Engineer: The target is a viral histone-like protein from Pseudomonadota.

Target sequence: MTKEEQTMTKSQLIEALIAGHHGKREMCEISKADMEAVVDSLGEIIQDRLAAGSEVPLPGVGKLVAVERSARSGRNPQTGEAIQVPASVTARLKPAKALREALNHG

Starting minibinder: DDDDDDDDDEAMFRLAVPIALSIISKRRARKGKSVSEEDVRKKVEEVFKELGNPPDFFLAVAKVIKAF

Here is the predicted structure of the unmutated complex.
């Protein structure tokens, strides 16, 4: 058993995408360099689109959306001091039907 | 029997075009070349049809890139 069993590394993800979650003979047509470029560009597109207020679909997974979080009171975990947490924007995943079904299999 | 899930296919297409365009544009710029967004879009559409509905997204985008 490897130490990456819990979380896939970027390299493991790229190799999995090439070798095939679809189990086909497509490996020799698609290089690691090409697949890595796709993964890198996906990250860039997500950042750009969400920052612009657009949603980003992740096929088979869902949609990434930007959501505003209201300002609120919080606490500094190191000091315990009450602080004001400013309004911010974060990303949220709206799961696709396929993902919801996989997570809730019967 | 309904096309209510065309959102996933449209989502794949809408994501694939900018990804492929970005990668192809960067690679071509290194060689002093350019690429037409329309050409990339047409190729994405062609590959999606070739691989079926729904296509393997990452495979499809990678195949588009290799065409350029």
């Amino acid at each position: 058993m490897t130490k990456e069993e819990q979380t896939m590394t970027k390299s493991q993800l790229i190799e999995a995408l090439i070798a095939g979650h679809h189990g086909k003979r497509e490996m020799c047509e698609i290089s690691k360099a090409d697949m890595e470029a796709v993964v890198d560009s996906l990250g860039e597109i997500i950042q750009d689109r969400l920052a612009a207020g657009s949603e980003v679909p992740l096929p088979g997974v869902g949609k990434l959306v930007a959501v505003e979080r209201s300002a609120r009171s919080g606490r500094n975990p190191q000091t315990g001091e009450a602080i004001q947490v400013p309004a911010s924007v974060t990303a949220r995943l709206k799961p696709a039907k396929a993902l919801r079904e996989a997570l809730n299999h019967g | 029997d309904d096309d209510d899930d065309d959102d996933d296919d449209e989502a794949m297409f809408r994501l694939a075009v900018p990804i492929a365009l970005s990668i192809i544009s960067k690679r071509r710029a290194r060689k002093g070349k350019s690429v037409s967004e329309e050409d990339v879009r047409k190729k994405v559409e062609e590959v999606f049809k070739e691989l079926g509905n729904p296509p393997d997204f990452f495979l499809a985008v990678a195949k588009v890139i290799k065409a350029f």

Analyst: Every structure and outcome here is computed, and none is measured.

Engineer: The first trial changes binder Ile19 to Val, Ser22 to Arg, Lys26 to Arg and Val64 to Thr. Ile19 rests on target Val38, Ser41 and Leu42, Ser22 grazes target Ser41 and Glu44, Lys26 pairs with that glutamate, and Val64 has no steady contact. Do these substitutions impair binding?

Analyst: No, predicted binding improves, and this becomes the running best. Arg22 forms salt bridges with target Glu44 and Asp48, while Arg26 keeps the old pairing. Val19 trades target Val38 for Ile45, and its backbone hydrogen-bonds to target Ser41. Matching the acidic side of this target helix probably helps, though no substitution is isolated.

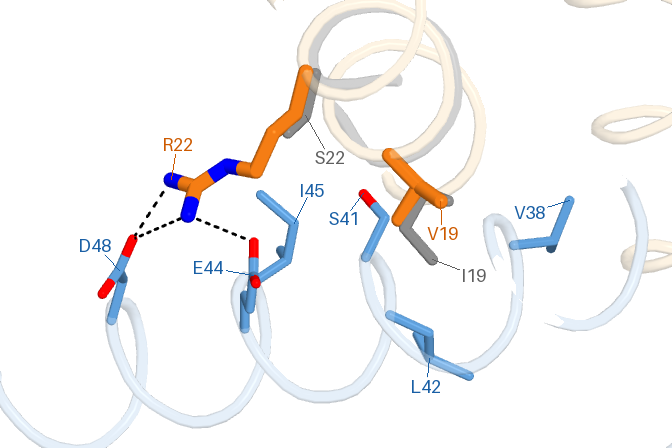
Binder Ile19 to Val and Ser22 to Arg (old gray, new orange), with target Ser41, Glu44, Ile45 and Asp48 in blue. Each close-up shows one of several predicted models, with close polar atoms joined by dashes; the description keeps to bonds found in a majority of the models.

Engineer: Binder Asp8 touches target Pro59, Arg22 holds the acidic pair, Phe57 meets target Leu42, and Lys63 has no steady partner. Does binding survive Asp8 to Asn, Arg22 to Tyr, Phe57 to Tyr and Lys63 to Arg intact?

Analyst: No, it is predicted to weaken sharply, with no reliable bound arrangement. Losing Arg22's charge and placing a hydroxyl near a hydrophobic surface could both contribute.

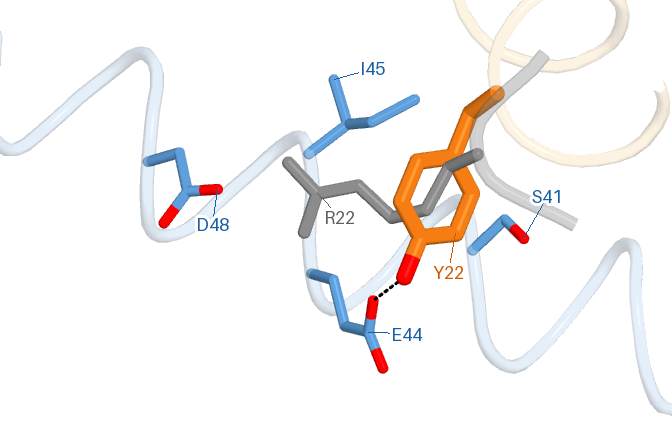
Binder Arg22 to Tyr beside target Glu44, Ile45 and Asp48.

Engineer: Binder Arg26 pairs with target Glu44, Leu51 lacks a steady contact, and Leu59 lies against target His21 and Ile30. Before I order Arg26 to Asn, Leu51 to Ile and Leu59 to Gln, do they hurt binding?

Analyst: No, the prediction is essentially neutral, so the running best stands. Asn26 loses the salt bridge, while Gln59 keeps target Ile30 and hydrogen-bonds to the backbone of target Ile18. The bridge may be dispensable, or the new bond may compensate.

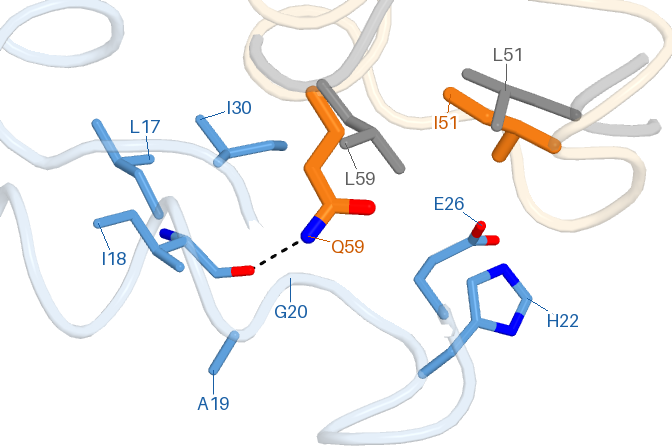
Binder Leu59 to Gln and Leu51 to Ile, with target Ile18 and Ile30.

Engineer: Binder Ala11 touches target Pro57, Ala62 touches target Ile30, and Glu50 has no regular partner. Would I regret ordering Ala11 to Ser, Glu50 to Ala and Ala62 to Val?

Analyst: Not really; modelled binding is about unchanged, and they aren't kept. Ser11 and Val62 retain the same partners, suggesting room for modest changes at both sites.

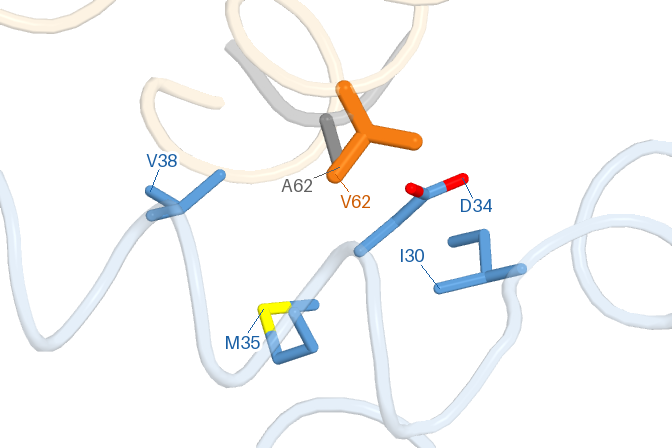
Binder Ala62 to Val near target Ile30 and Met35.

Engineer: Binder Pro18 grazes target Ile45 and Arg49, Arg22 bridges to the acidic pair, Ala62 meets target Ile30, and Lys63 is unpartnered. What's the binding verdict on Pro18 to Ser, Arg22 to Gly, Ala62 to Asp and Lys63 to Met?

Analyst: Unfavorable: much weaker predicted binding, without a dependable pose. Glycine cannot form the salt bridges and may loosen the binder's first helix, while aspartate probably suits its hydrophobic neighbor poorly.

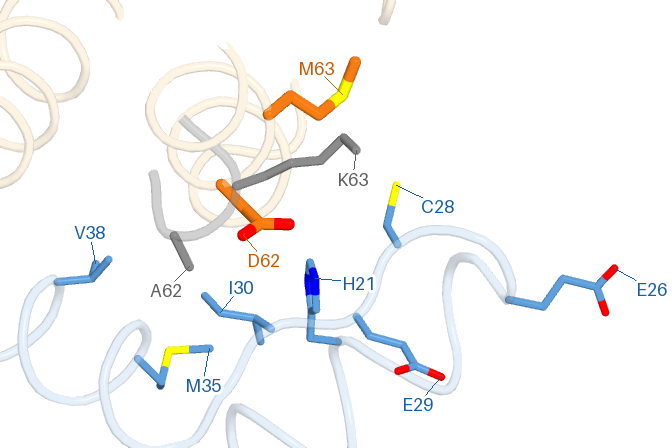
Binder Ala62 to Asp and Lys63 to Met, with target Glu26, Ile30 and Met35.

Engineer: Binder Asp8 touches target Pro59, Ile23 covers target Ala37, Val38 and Ser41, and Lys66 hydrogen-bonds to target Glu29's backbone. Briefly: Asp8 to Glu, Ile23 to Ala, Lys66 to Met, and binding?

Analyst: No real predicted effect, and none is carried forward. Glu8 keeps its partner, Ala23 hardly reaches the target, and Met66 gives up the hydrogen bond to lean on target Ile30. Neither Ile23's bulk nor Lys66's charge seems essential.

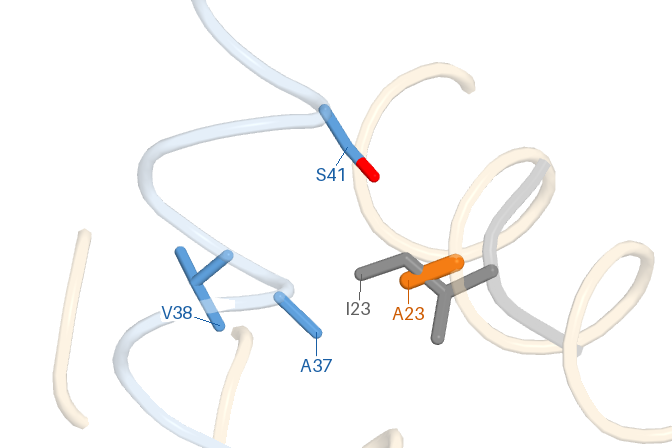
Binder Ile23 to Ala opposite target Ala37, Val38 and Ser41.

Engineer: Binder Arg27 pairs with target Asp34, and Ala62 meets target Ile30. Binder Phe58 nestles among target Leu17, Met35, Val38, Val39 and Leu42. Do Arg27 to Ile, Phe58 to Trp and Ala62 to Arg impair binding?

Analyst: Yes, predicted binding is severely impaired, and no credible complex emerges. Tryptophan and arginine may crowd the hydrophobic surface, and isoleucine cannot preserve the salt bridge.

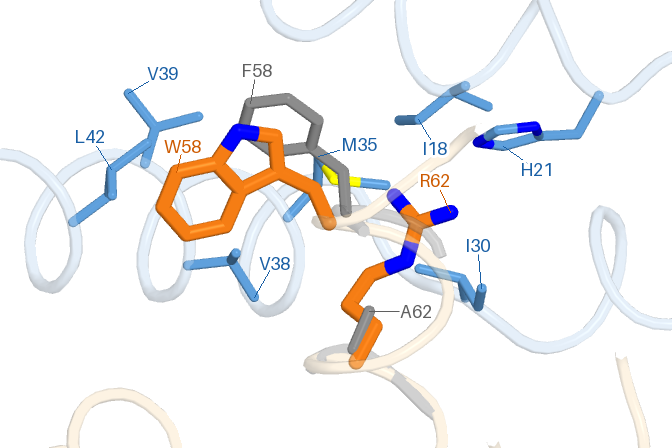
Binder Phe58 to Trp and Ala62 to Arg, overlaid on the earlier pose, with target Ile30, Met35 and Leu42.

Engineer: Binder Val19 contacts target Ser41, Leu42 and Ile45, Arg22 holds the acidic pair, and Phe57 touches target Leu42. Does binding survive Val19 to Ile, Arg22 to Met and Phe57 to Asn intact?

Analyst: No, it is expected to weaken greatly, and the binder's placement is uncertain. Ile19 fits in the starting design, so the lost charge at 22 and lost ring at 57 are likelier causes.

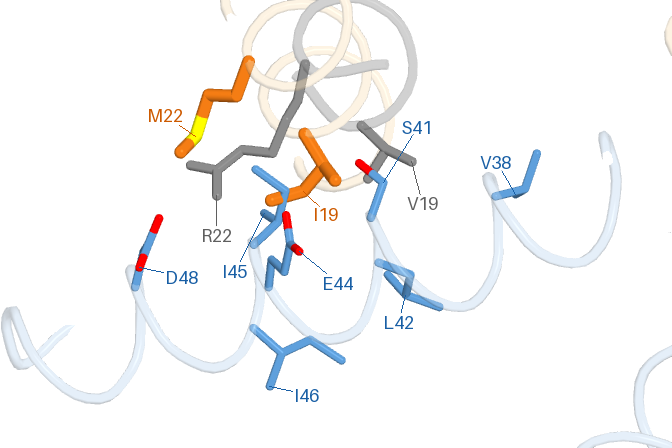
Binder Val19 to Ile and Arg22 to Met, overlaid on the earlier pose, with target Leu42, Glu44 and Asp48.

Engineer: Binder Ala11 touches target Pro57, Ile65 touches target Asp34, and Lys66 bonds to target Glu29's backbone. Before Ala11 to Phe, Ile65 to Trp and Lys66 to Arg go on the order sheet, do they hurt binding?

Analyst: Yes, predicted binding suffers. Phe11 adds target Pro59, Trp65 adds target Ala37 and Val38, and Arg66 adds a salt bridge to target Asp34. However, binder Asp8 loses its contact and Val19 its backbone hydrogen bond, so the large rings may disturb the fit.

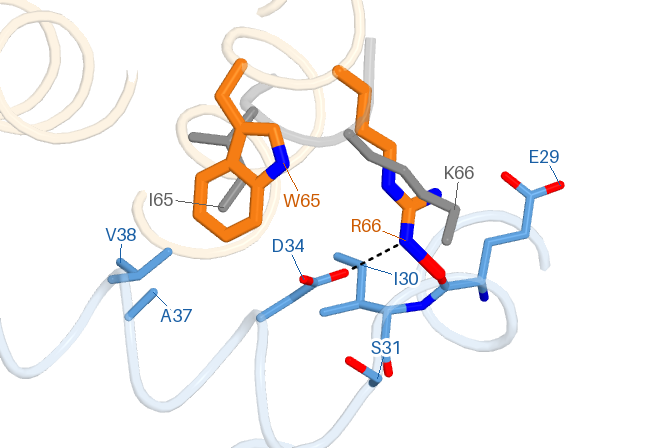
Binder Lys66 to Arg and Ile65 to Trp, with target Glu29, Asp34 and Val38.

Engineer: Binder Ala11 meets target Pro57, Leu15 meets target Leu42, Arg22 holds the acidic pair, and Leu59 meets target His21 and Ile30. Would I regret Ala11 to Val, Leu15 to Asn, Arg22 to Leu and Leu59 to Val?

Analyst: Probably; computed binding gets far worse. Val11 adds target Pro59 and Val59 keeps its partners, but Leu22 packs without salt bridges. Asn15 leaves target Leu42 to hydrogen-bond with target Pro57's backbone, which probably cannot repay the lost hydrophobic contact and charge pairing.

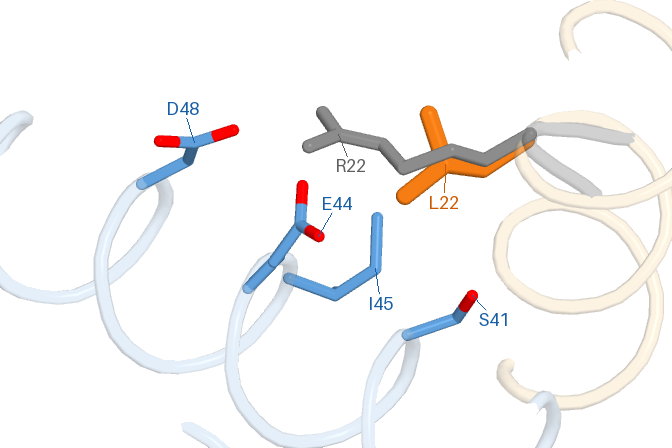
Binder Arg22 to Leu beside target Ser41, Glu44, Ile45 and Asp48.

Engineer: Binder Ile23 covers target Ala37, Val38 and Ser41. Binder Asp56 and Lys66 hydrogen-bond to target His21 and Glu29, respectively. What's the verdict on Ile23 to Met, Asp56 to Glu and Lys66 to Ile?

Analyst: Unfavorable: weaker predicted binding. Met23 retains only target Ala37, Glu56 keeps its bond, and Ile66 moves to target Ile30. Binder Arg27 and Ile65 both lose target Asp34. Since similar losses at 23, 65 and 66 are tolerated earlier, Arg27's broken salt bridge may matter more.

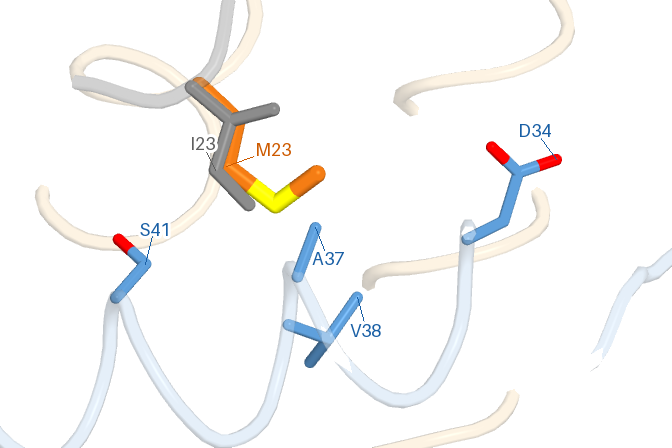
Binder Ile23 to Met near target Asp34, Ala37 and Val38.

Engineer: Binder Val19 and Ile23 line the target helix around Ser41, Phe58 fills the hydrophobic pocket, and Leu59 touches target His21 and Ile30. Briefly: Val19 to Ser, Ile23 to Ser, Phe58 to Ile, Leu59 to Asn, and binding?

Analyst: They impair it heavily in the prediction, leaving no trustworthy pose. Polar replacements and a smaller pocket residue probably remove too much hydrophobic surface.

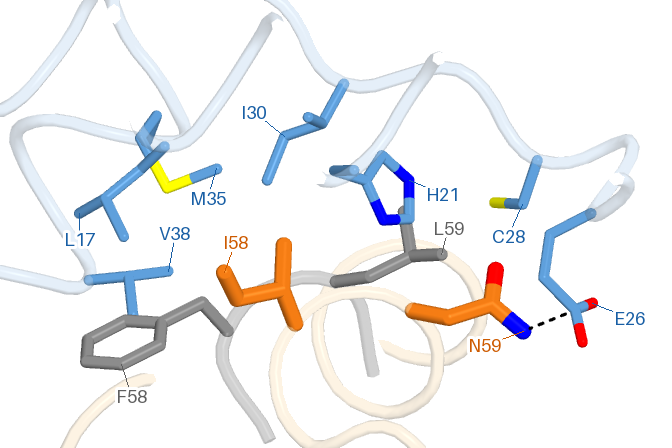
Binder Phe58 to Ile and Leu59 to Asn, with target Leu17, His21, Ile30 and Met35.

Engineer: Binder Met12 rests on target Pro59, Pro18 skims target Ile45 and Arg49, and Lys66 bonds to target Glu29's backbone. Do Met12 to Ile, Pro18 to Glu and Lys66 to Arg impair binding?

Analyst: No, they improve predicted binding and join the running best. Glu18 lies against target Ile45 and forms a salt bridge with target Arg49. Ile12 keeps its partner, and Arg66 keeps the bond while reaching target Ile30. The new charge pair and removal of a mid-helix proline plausibly help, though the credit can't be divided.

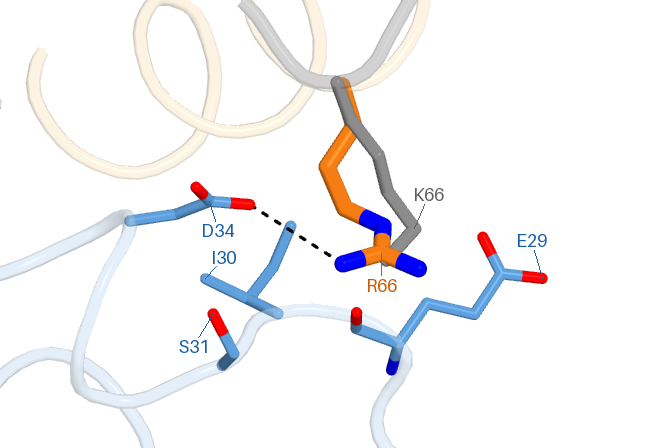
Binder Lys66 to Arg beside target Glu29 and Ile30.

Engineer: Binder Ile23 covers target Ala37, Val38 and Ser41, Arg26 pairs with target Glu44, and Phe57 now rests on target Pro59. Does binding survive Ile23 to Leu, Arg26 to Asn and Phe57 to Ala intact?

Analyst: No, modelled binding weakens greatly. Leu23 keeps the same partners, Asn26 disengages, and Ala57 scarcely reaches the proline. Binder Arg66 also loses its hydrogen bond. Asn26 appears in an earlier neutral trial, so the missing ring is the leading suspect.

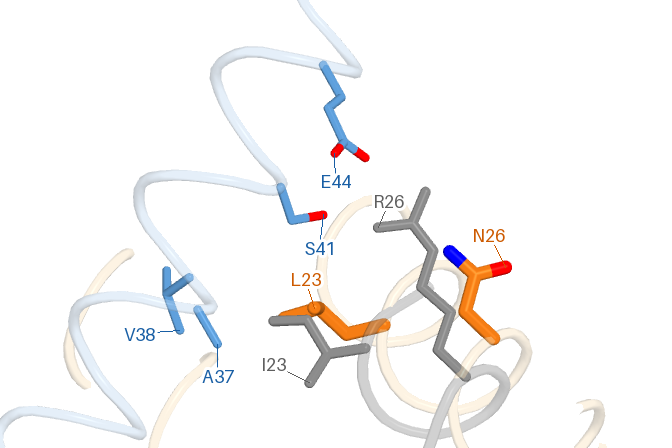
Binder Ile23 to Leu and Arg26 to Asn, with target Ala37, Ser41 and Glu44.

Engineer: Binder Arg22 holds the acidic pair, Ile65 touches target Asp34, and Arg66 contacts target Glu29 and Ile30. Before I order Arg22 to His, Ile65 to Ala and Arg66 to His, do they hurt binding?

Analyst: No, they're predicted to be essentially neutral, and the running best stays. Ala65 loses contact. His22 gives up the salt bridges but keeps target Ile45 and hydrogen-bonds to target Ser41, while His66 bonds to target Asp34. These bonds may compensate, so arginine at 22 isn't indispensable here.

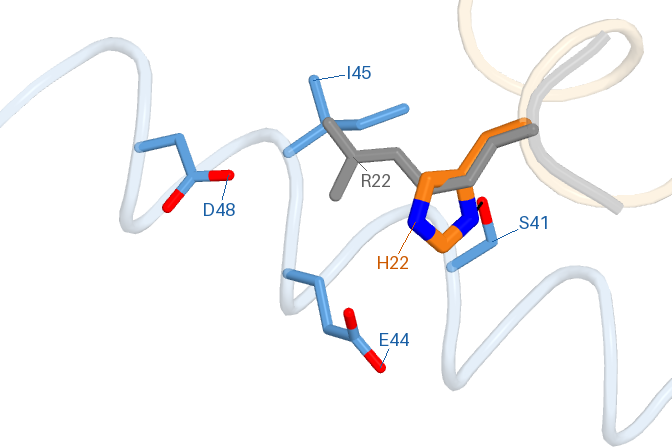
Binder Arg22 to His near target Ser41, Glu44 and Ile45.

Engineer: Binder Ala11 grazes target Pro57, Leu15 sits against target Leu42 and Val56, and Phe57 meets target Pro59. Would I regret ordering Ala11 to Ile, Leu15 to Tyr and Phe57 to Met?

Analyst: Probably; predicted binding gets worse, and the binder shifts. Ile11 reaches both prolines, Tyr15 leaves its hydrophobic partners to bond with target Pro57's backbone, and Met57 makes only glancing contact. The added contacts apparently don't replace those of Leu15 and Phe57.

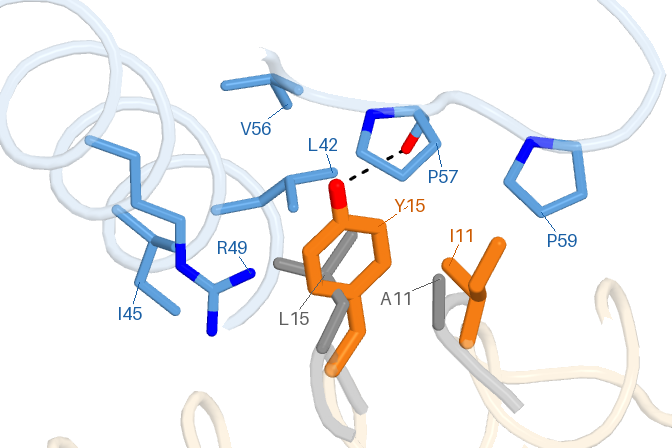
Binder Leu15 to Tyr and Ala11 to Ile, with target Leu42, Val56, Pro57 and Pro59.

Engineer: Binder Ala11 skims target Pro57, Arg22 holds the acidic pair, Phe58 occupies the pocket, and Ala62 meets target Ile30. What's the verdict on Ala11 to Leu, Arg22 to Leu, Phe58 to Asp and Ala62 to Phe?

Analyst: Unfavorable: far weaker predicted binding, with no convincing placement. Burying aspartate in a hydrophobic pocket is probably costly, and lost salt bridges or crowding at 62 may add to it.

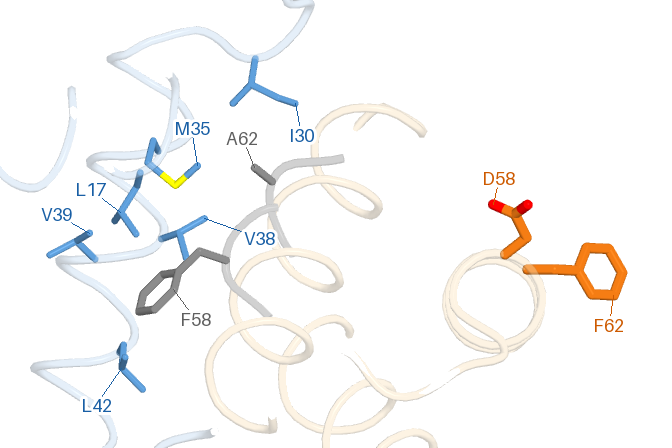
Binder Phe58 to Asp and Ala62 to Phe, overlaid on the earlier pose, with target Leu17, Ile30, Met35 and Leu42.

Engineer: Binder Asp1 and Ala16 have no steady contacts, and Leu59 now only brushes target Ile30. Briefly: Asp1 to Gly, Ala16 to Gly, Leu59 to Pro, and binding?

Analyst: They improve it in the prediction and are kept. Binder Pro59 settles against target His21 and Met35, and binder Phe58 regains target Val39. Proline is often tolerated near a helix's start and may help seat the binder's third helix. Neither glycine gains a contact, though indirect effects remain possible.

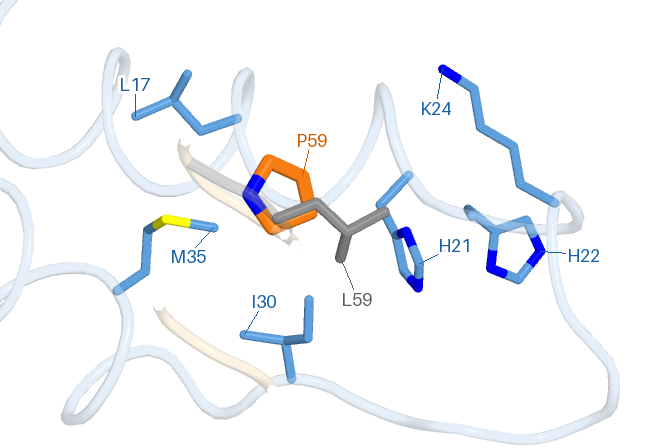
Binder Leu59 to Pro near target His21, Ile30 and Met35.

Engineer: Which design is best overall?

Analyst: That one, with predicted binding far better than at the start. It carries Gly1, Ile12, Gly16, Glu18, Val19, Arg22, Arg26, Pro59, Thr64 and Arg66.

Final sequence: GDDDDDDDDEAIFRLGVEVALRIISRRRARKGKSVSEEDVRKKVEEVFKELGNPPDFFPAVAKTIRAF

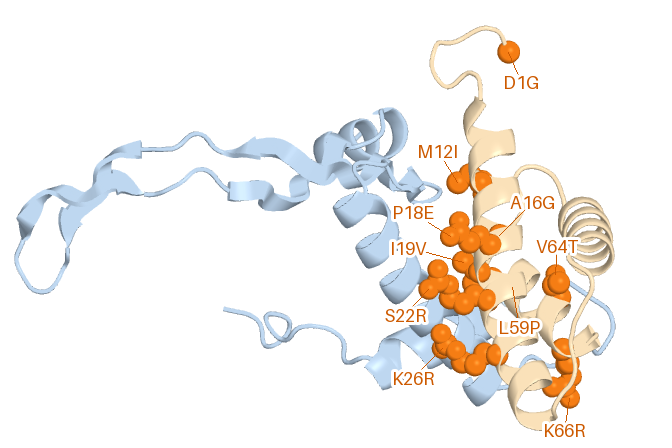
The final complex, with the target pale blue, the binder pale orange and side chains differing from the start as orange spheres.

Engineer: What does this target want from a binder?

Analyst: The predictions favor a hydrophobic center, though grouped substitutions make each position's role an inference. Binder Phe58 fills the pocket of target Leu17, Met35, Val38, Val39 and Leu42. Binder Leu15 and Val19 adjoin it at target Leu42, while binder Ile12 and Phe57 cover target Pro59. Compact side chains suit the region around target Ile30 and Met35: proline at binder 59, and alanine or valine at 62.

Around that center, they favor complementary charges: binder Glu18 with target Arg49, binder Arg22 with target Glu44 and Asp48, and binder Arg27 with target Asp34. Histidine can serve at binder 22, and positions 26 and 66 seem more forgiving.

They disfavor replacing binder Leu15, Phe57 or Phe58, putting hydrophobic residues or glycine at 22, and adding charge or large side chains at 62. Extra contacts from bulkier residues do not by themselves improve predicted binding.